Side-chain changes in a nanobody against an archaeal synthase

The target was the putative 6-carboxy-5,6,7,8-tetrahydropterin synthase of Archaeoglobus fulgidus.

Target sequence: MEEEMIIGISTSFSAAHSIPGHKKCGKVHGHNFKVEVEISGKVKENGMVMDFFDLKRIVNEVVAKFDHTLLNEQIEIPTSENICLRIFSELAEKGLNVRRVRVAENEDKWAEIRR

Starting nanobody, numbered sequentially rather than by an antibody scheme: EVQLVESGGGLVQPGGSLRLSCAASGFLFFLYHMSWVRQAPGKGLEWIGRINLLGRTYYNPSLKSLVTISRDNSKNTLYLQMNSLRAEDTATYYCARDELTGLLGSENPLDYIDYWGQGTTVTVSS

In silico complex, binder last:
């Protein structure tokens, strides 16, 4: 029986957003978002699920779309939850077996999706 | 506790159309790719196609003109629309949860399926 291994990386991006209709967050403001990604896979003969350099490159390709942007132009309601789901979905479409994505707008506030 | 329940099978005339449904439960449907597979009497499994979690579809080239796969994540439901049906399309049709990874891309699509429905039978006959 082959074991499934979890590997992960973290990265970040800086972006602005507003949350339509919210009392405090309804005006445009910025965050340095921290992103954590975990994928699963079999450990191959070379001892890796996937080269971490390649994993980070793929994750950065997705995250770079948001960096230095106004998120509202890409995500209708760009809450940490919806940013998290968008990143999860785009990574899964690229063929990664995504198990977890966490998006933190600061050290105190974050959203996470697991499967 | 993952459940995939197909419905909509039955008898249909040659040239006819049929829409199959698959009700999914026990997992976060919207986070998964899904596939349809069929098995004609006395034959092996034939992969029909896949719909990824974003709704993009990929089809077995031999069946592409006959089928359309769609999903409704608000209803946890996968669909297979079949048109211009022929006697050779008589088969049991299976809904399947698909764990495709880009790492294997060109291999047998059936190798990525981790859960199967019980199937629904379609008979194309005069």
């Amino acid at each position: 029986m082959e074991e499934e291994m979890i590997i992960g990386i973290s990265t970040s991006f800086s972006a602005a957003h507003s949350i339509p209709g919210h009392k405090k967050c309804g005006k445009v403001h910025g965050h340095n978002f921290k992103v954590e990604v975990e994928i699963s896979g079999k450990v191959k003969e070379n001892g890796m699920v996937m080269d971490f350099f390649d994993l980070k490159r793929i994750v950065n390709e997705v995250v770079a779309k948001f960096d230095h942007t106004l998120l509202n132009e890409q995500i209708e309601i760009p809450t940490s939850e919806n940013i998290c789901l968008r990143i999860f979905s785009e990574l899964a479409e690229k063929g990664l077996n995504v198990r977890r994505v966490r998006v933190a707008e600061n050290e105190d506030k974050w959203a996470e999706i697991r499967r | 506790e993952v459940q995939l329940v197909e419905s909509g099978g039955g008898l249909v005339q040659p040239g006819g159309s049929l829409r199959l449904s698959c009700a999914a439960s026990g997992f976060l449907f919207f986070l998964y790719h899904m596939s349809w597979v069929r098995q004609a009497p006395g034959k092996g499994l034939e992969w029909i196609g896949r719909i990824n979690l974003l709704g993009r579809t990929y089809y077995n080239p031999s069946l592409k003109s006959l089928v359309t796969i769609s999903r409704d994540n608000s209803k946890n439901t996968l669909y297979l629309q079949m048109n211009s049906l022929r006697a050779e399309d008589t088969a049991t049709y299976y809904c399947a949860r698909d764990e495709l990874t880009g790492l294997l891309g060109s291999e047998n699509p059936l190798d990525y399926i981790d859960y199967w429905g019980q199937g629904t039978t379609v008979t194309v006959s005069s």

All structures and outcomes described here were predicted by computation, and none has been tested experimentally.

The first variant carried S106P in the binder's CDR3 loop, where Ser106 had no consistent contact with the target. Computed binding stayed about level, and the starting design remained the parent. Pro106 found no lasting partner either, which probably explains the indifference, although some contacts rearranged elsewhere.

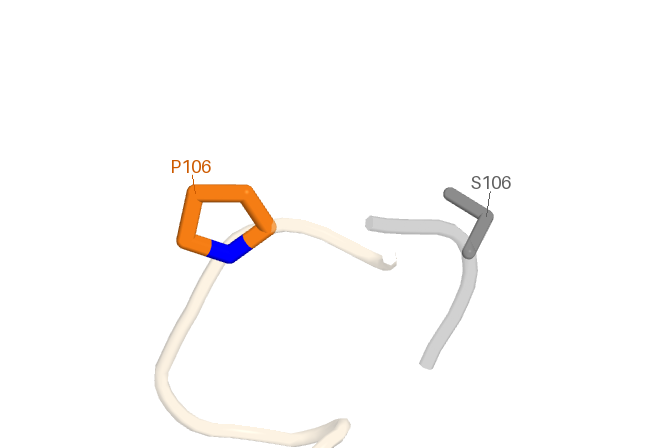
S106P, with the old binder overlaid on the new pose, the old side chain gray and the new one orange; target residues, blue in close-ups, are too distant to appear here. Here and below, any dashes link polar atoms that lie close in one sampled model; a bond that most other predictions lack is treated as absent in the text.

T101L replaced a CDR3 threonine that rested against Asn97 in a target loop. The calculation had no real preference, and the change was dropped. Leu101 lay against target Gly95 instead, while binder Gly102 lost its backbone hydrogen bond to that residue, so gains and losses may have cancelled.

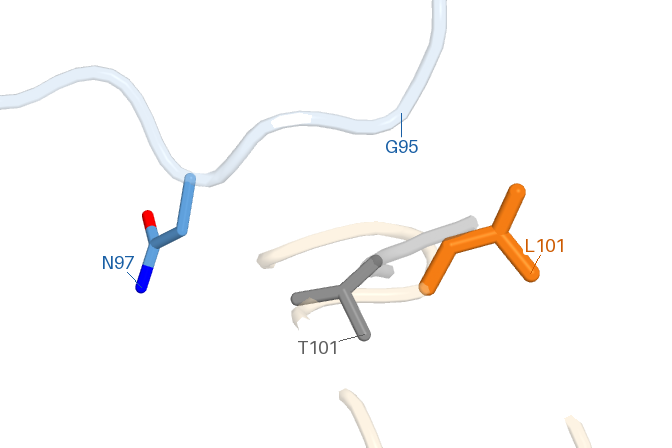
T101L beside target Gly95 and Asn97.

In CDR1, L31S changed a leucine that nestled against target Phe88, Ile113 and Arg115. This variant was strongly disfavored by the calculation. It could not be placed reliably on the target, probably because a small, polar serine cannot cover the hydrophobic surface formed by the helix residue Phe88 and the strand residue Ile113.

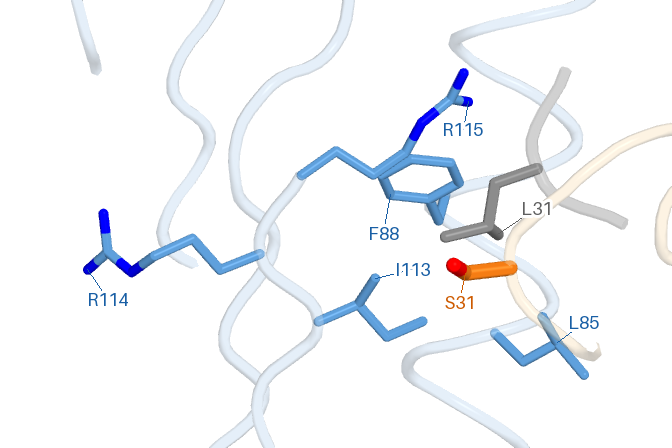
L31S with target Leu85, Phe88, Ile113, Arg114 and Arg115.

G102N/L104D/S106P combined three CDR3 changes. Gly102 had formed a backbone hydrogen bond with target Gly95, whereas Leu104 and Ser106 had no regular partners. Computed binding went up slightly, and this variant became the parent. Asn102 lay against Gly95, Asp104 formed a salt bridge with target Lys44, and Pro106 stayed free. Since S106P alone had been neutral, the other two changes were the likelier contributors, but their effects could not be separated.

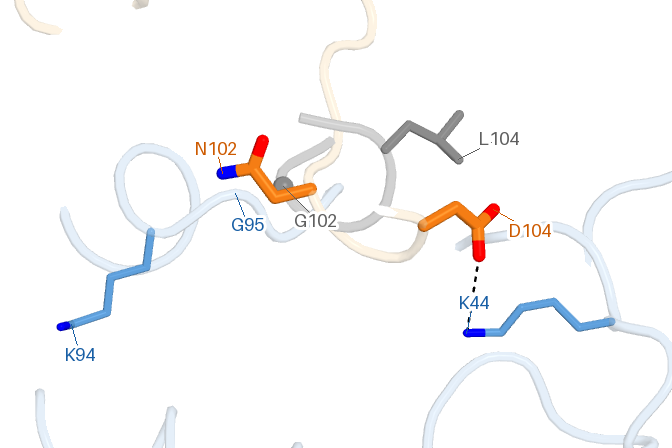
G102N and L104D with target Lys44, Lys94 and Gly95.

L100P altered a CDR3 leucine that only grazed target Gly95. The calculation favored it, and the proline was carried forward. Pro100 fitted against target Gly95, Leu96 and Asn97. Hydrogen bonds to the target backbone also appeared, from binder His33 to Ala92 and from binder Asn102 to Ser40 and Asn97, although binder Leu103 left target Met50. Proline restricts the backbone, so the benefit may have come partly from a different loop shape.

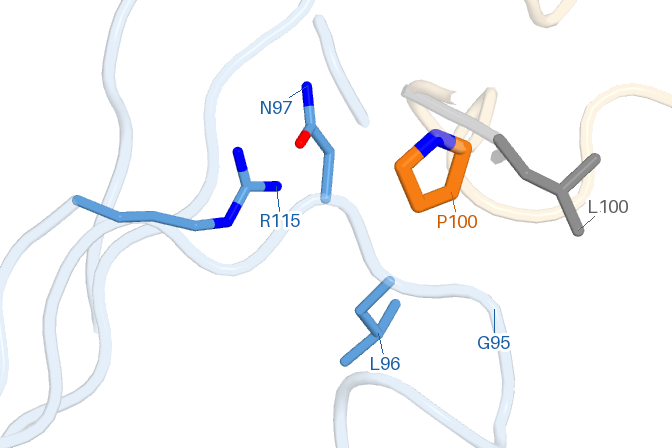
L100P with target Gly95, Leu96, Asn97 and Arg115.

The next variant was R56T/L103T/G105D. Arg56 in CDR2 had formed a salt bridge with target Glu93; in CDR3, Leu103 had touched target Gly95 and Gly105 had no stable contact. Computed binding fell sharply, and no dependable bound arrangement emerged. Loss of the charge pair was a plausible cause, though this variant alone could not assign the blame.

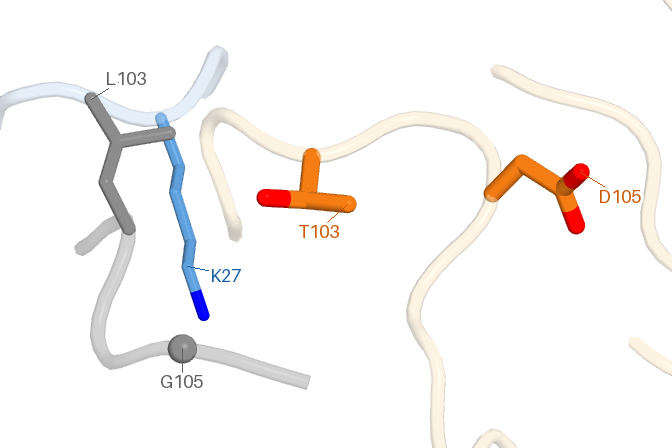
L103T and G105D near target Lys27, with the old binder overlaid on the new pose.

D104E lengthened the acidic CDR3 side chain that paired with target Lys44. The result was essentially a tie, so the parent was kept. Glu104 preserved the salt bridge, suggesting that either length could reach the flexible lysine. Binder Glu99 lost its salt bridges to target Arg99 and Arg115 without an evident net cost.

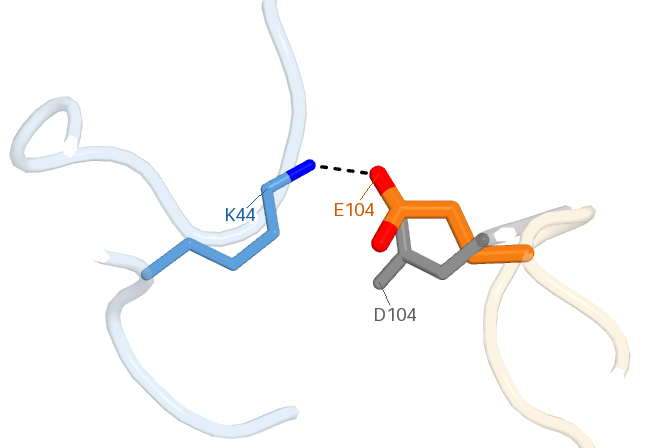
D104E beside target Lys44.

His33 in CDR1 lay against target Ala92 and hydrogen-bonded to its backbone. With H33L, computed binding went down. Leu33, whose side chain cannot form hydrogen bonds, only brushed Ala92, and binder Asn52, Leu53 and Leu54 each lost a contact with the same target helix. The change probably unsettled the neighboring CDR2 as well as its own site.

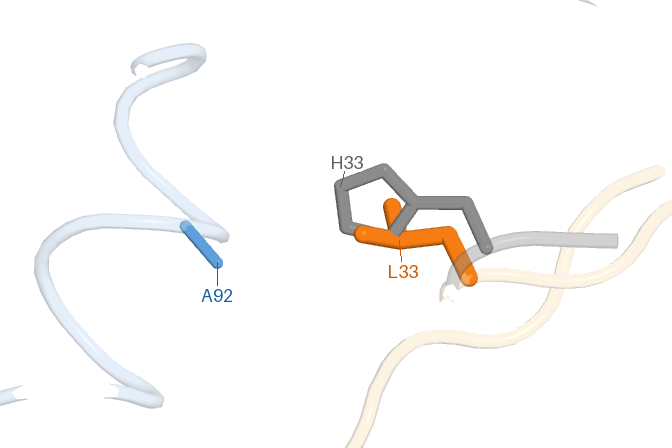
H33L beside target Ala92.

L54K put a positive charge in CDR2, where Leu54 had leaned on Ser89 and Glu93 of the target helix. The calculation disfavored it. Lys54 kept the Ser89 contact and formed a salt bridge with Glu93, but the binder shifted, separating its Leu31 from target Ile113 and its His33 from target Ala92. The added charge pair apparently did not make up for the disturbed fit.

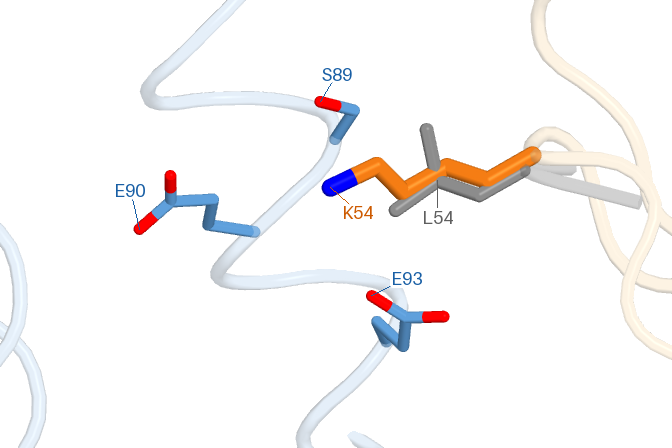
L54K with target Ser89, Glu90 and Glu93.

H33M/P100L/D104E changed the histidine bonded to target Ala92, the proline lying along target Gly95 to Asn97, and the aspartate paired with target Lys44. A large drop in computed binding followed, and the binder's placement became uncertain. D104E had been neutral alone, so suspicion fell on the other two changes, which undid an earlier gain and removed a hydrogen-bonding side chain.

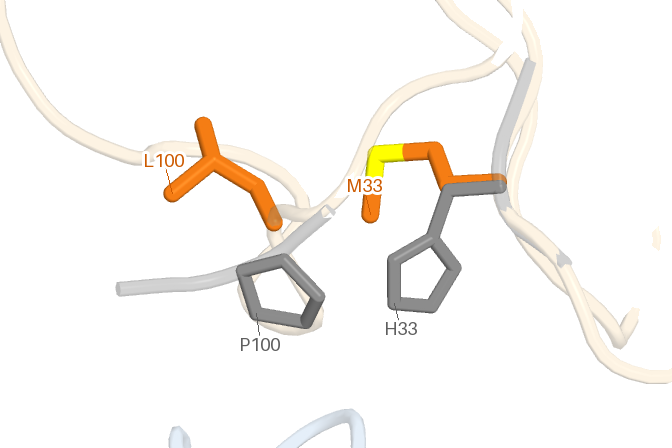
P100L and H33M, with the old binder overlaid on the new pose and no target residue near enough to show.

L54N exchanged the CDR2 leucine on target Ser89 and Glu93 for a polar residue of similar size. It was heavily disfavored by the calculation, which found no convincing complex. Together with the lysine result, this suggested that nonpolar bulk suited position 54. Even polar target residues offer carbon atoms for a leucine to rest on.

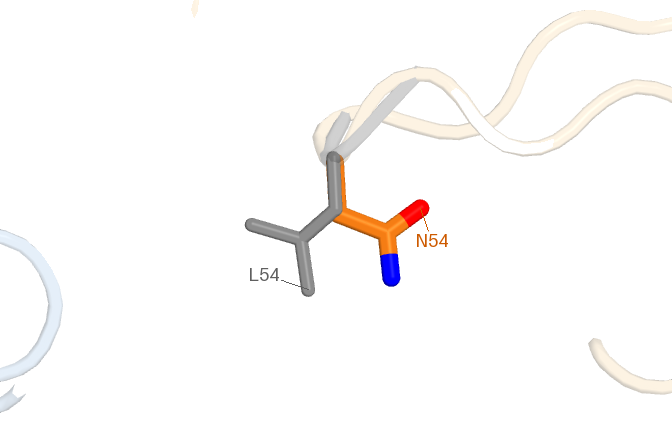
L54N, with the old binder overlaid on the new pose and no target residue within drawing range.

In L53I/Y58K/D104A, the affected CDR2 residues were Leu53, which sat against target Phe88, Ser89 and Ala92, and Tyr58, which had no persistent contact. Asp104 in CDR3 had paired with target Lys44. Computed binding declined. Ile53 kept the same neighbors and Lys58 remained free, but Ala104 could not form the salt bridge, and binder Leu31 lost target Ile113. Either altered packing or the missing charge could have contributed.

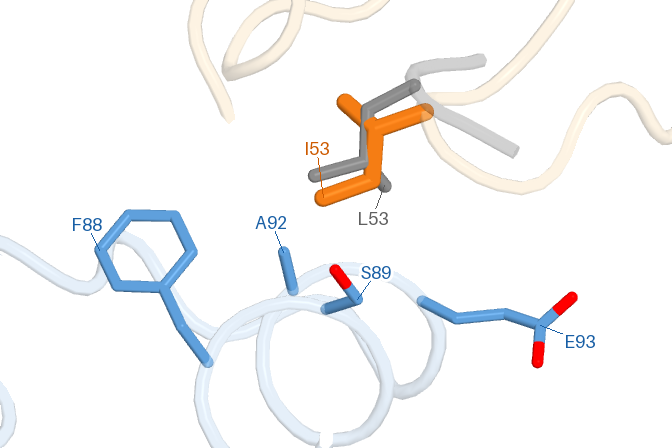
L53I from the combined variant, with target Phe88, Ser89, Ala92 and Glu93.

L53I was then made alone, at the same site against target Phe88, Ser89 and Ala92. Computed binding went down steeply, leaving no trustworthy bound structure. Isoleucine branches closer to the backbone than leucine and may have fitted the helix less well despite being similarly hydrophobic. The contacts did not explain why the single change fared worse than the combination.

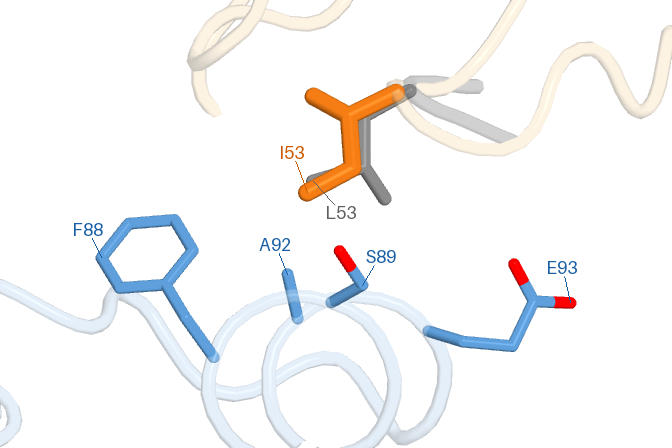
L53I alone, with target Phe88, Ser89, Ala92 and Glu93.

N52K replaced the CDR2 asparagine that hydrogen-bonded to target Glu93. The calculation strongly disfavored the lysine. Lys52 lay against Glu93 and bonded to its backbone without forming a salt bridge, while binder Leu53 lost target Phe88. The longer side chain may have displaced its neighbor; an opposite charge nearby does not guarantee a usable geometry.

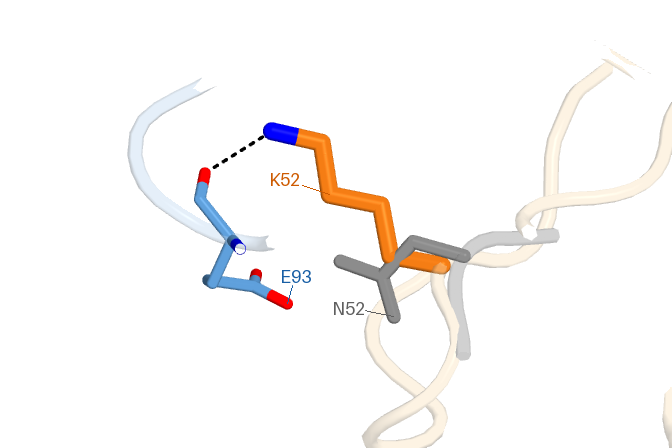
N52K beside target Glu93.

R56T, now on its own, removed the CDR2 arginine that paired with target Glu93. Computed binding dropped far below that of the parent, with no well-defined docking. Threonine has neither the reach nor the charge of arginine, so the salt bridge was probably important. This change could by itself have accounted for the earlier R56T/L103T/G105D result.

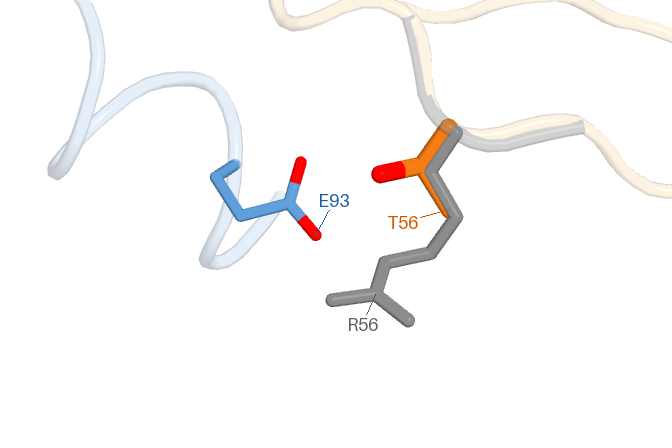
R56T beside target Glu93.

F30L/N52G/D111Y involved all three binding loops. Phe30 had rested on target Leu85, Asn52 had bonded to target Glu93, and Asp111 had no regular partner. The variant was probably disfavored by the calculation. Leu30 still met Leu85 and Tyr111 stayed free, but Gly52 scarcely reached Glu93, and binder His33 lost target Ala92. New hydrogen bonds from the binder backbone to target Arg115 and Glu93 may have compensated only in part.

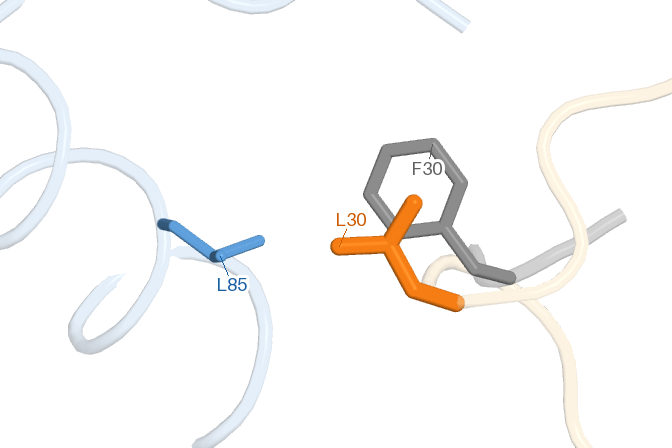
F30L beside target Leu85.

N52S/P100F/D104A changed the binder's hydrogen-bond partner for target Glu93, its proline on target Gly95 to Asn97, and its aspartate at target Lys44. Computed binding hardly moved, and the parent stayed. Ser52 retained the hydrogen bond, Phe100 had no sustained contact, and Ala104 touched Lys44 without a charge pair. A small polar residue thus seemed tolerable at position 52, though opposing effects could have been hidden in the combination.

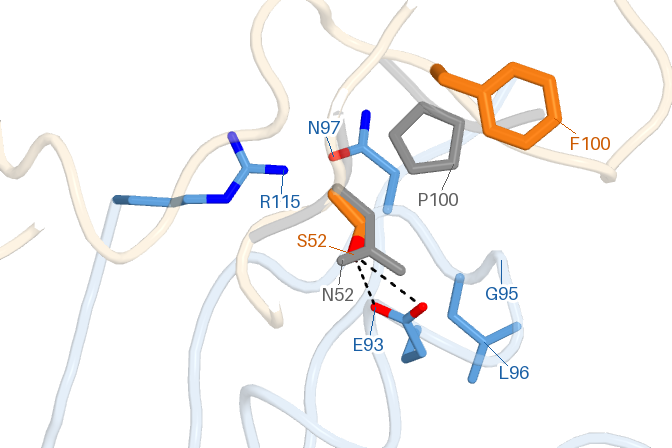
P100F and N52S with target Glu93, Gly95, Leu96, Asn97 and Arg115.

P100F alone replaced the CDR3 proline that lay along target Gly95, Leu96 and Asn97. It was slightly favored by the calculation and became the parent. Phe100 itself made no lasting contact, but the binder shifted, and its Thr101 and Asn102 gained hydrogen bonds to the backbone of target Gly95 and Lys94, respectively. Binder His33 left target Ala92, and Asn102 lost its bond to target Ser40. As with proline, the effect probably came through the positioning of neighboring residues.

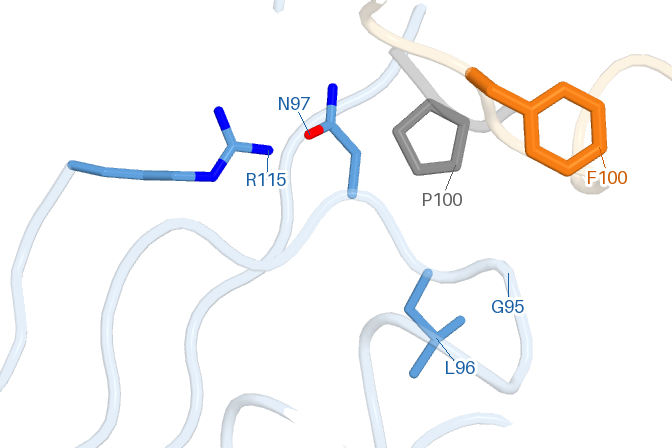
P100F with target Gly95, Leu96, Asn97 and Arg115.

The best design overall carried L100F/G102N/L104D/S106P relative to the start. Its computed binding was far better than that of the starting nanobody, and its interface was predicted with moderate confidence.

Final sequence: EVQLVESGGGLVQPGGSLRLSCAASGFLFFLYHMSWVRQAPGKGLEWIGRINLLGRTYYNPSLKSLVTISRDNSKNTLYLQMNSLRAEDTATYYCARDEFTNLDGPENPLDYIDYWGQGTTVTVSS

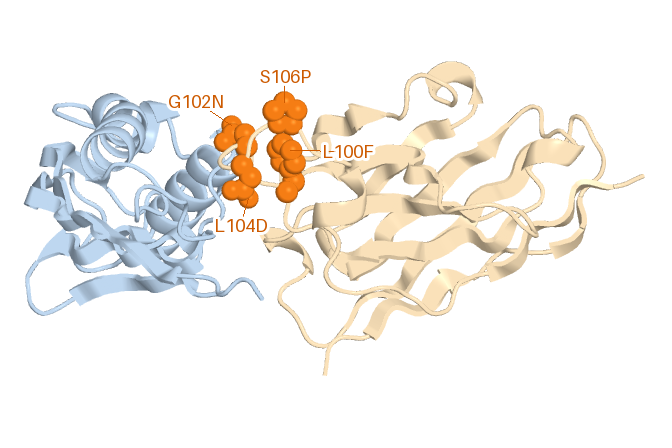
The whole final complex, with the target pale blue, the binder pale orange and the side chains that differ from the start as orange spheres.

Against this target, the predictions favored nonpolar contact along the helix from Leu85 to Glu93 and the nearby Ile113. Binder Leu31 covered target Phe88 and Ile113, binder Leu53 met Phe88 and Ala92, and binder Leu54 lay on Ser89 and Glu93, with Phe30 alongside on target Leu85. Target Glu93 was best served by a salt bridge from binder Arg56, with a small hydrogen-bonding residue at binder position 52. Histidine was preferred to leucine at binder position 33, although neither His33 nor Asn52 kept a steady contact in the final complex.

In CDR3, the predictions favored a loop whose Thr101 and Asn102 could bond to the target backbone at Lys94 and Gly95. In that arrangement, binder Glu99 paired with target Arg99 and Arg115, and binder Leu103 rested on target Met50 and Leu96. Phenylalanine or proline was preferred to leucine at binder position 100, while positions 104 and 106 appeared more forgiving. The binder changes to avoid, by these predictions, were polar or charged replacements for Leu31 and Leu54, isoleucine at 53, a long lysine at 52, and loss of the arginine at 56.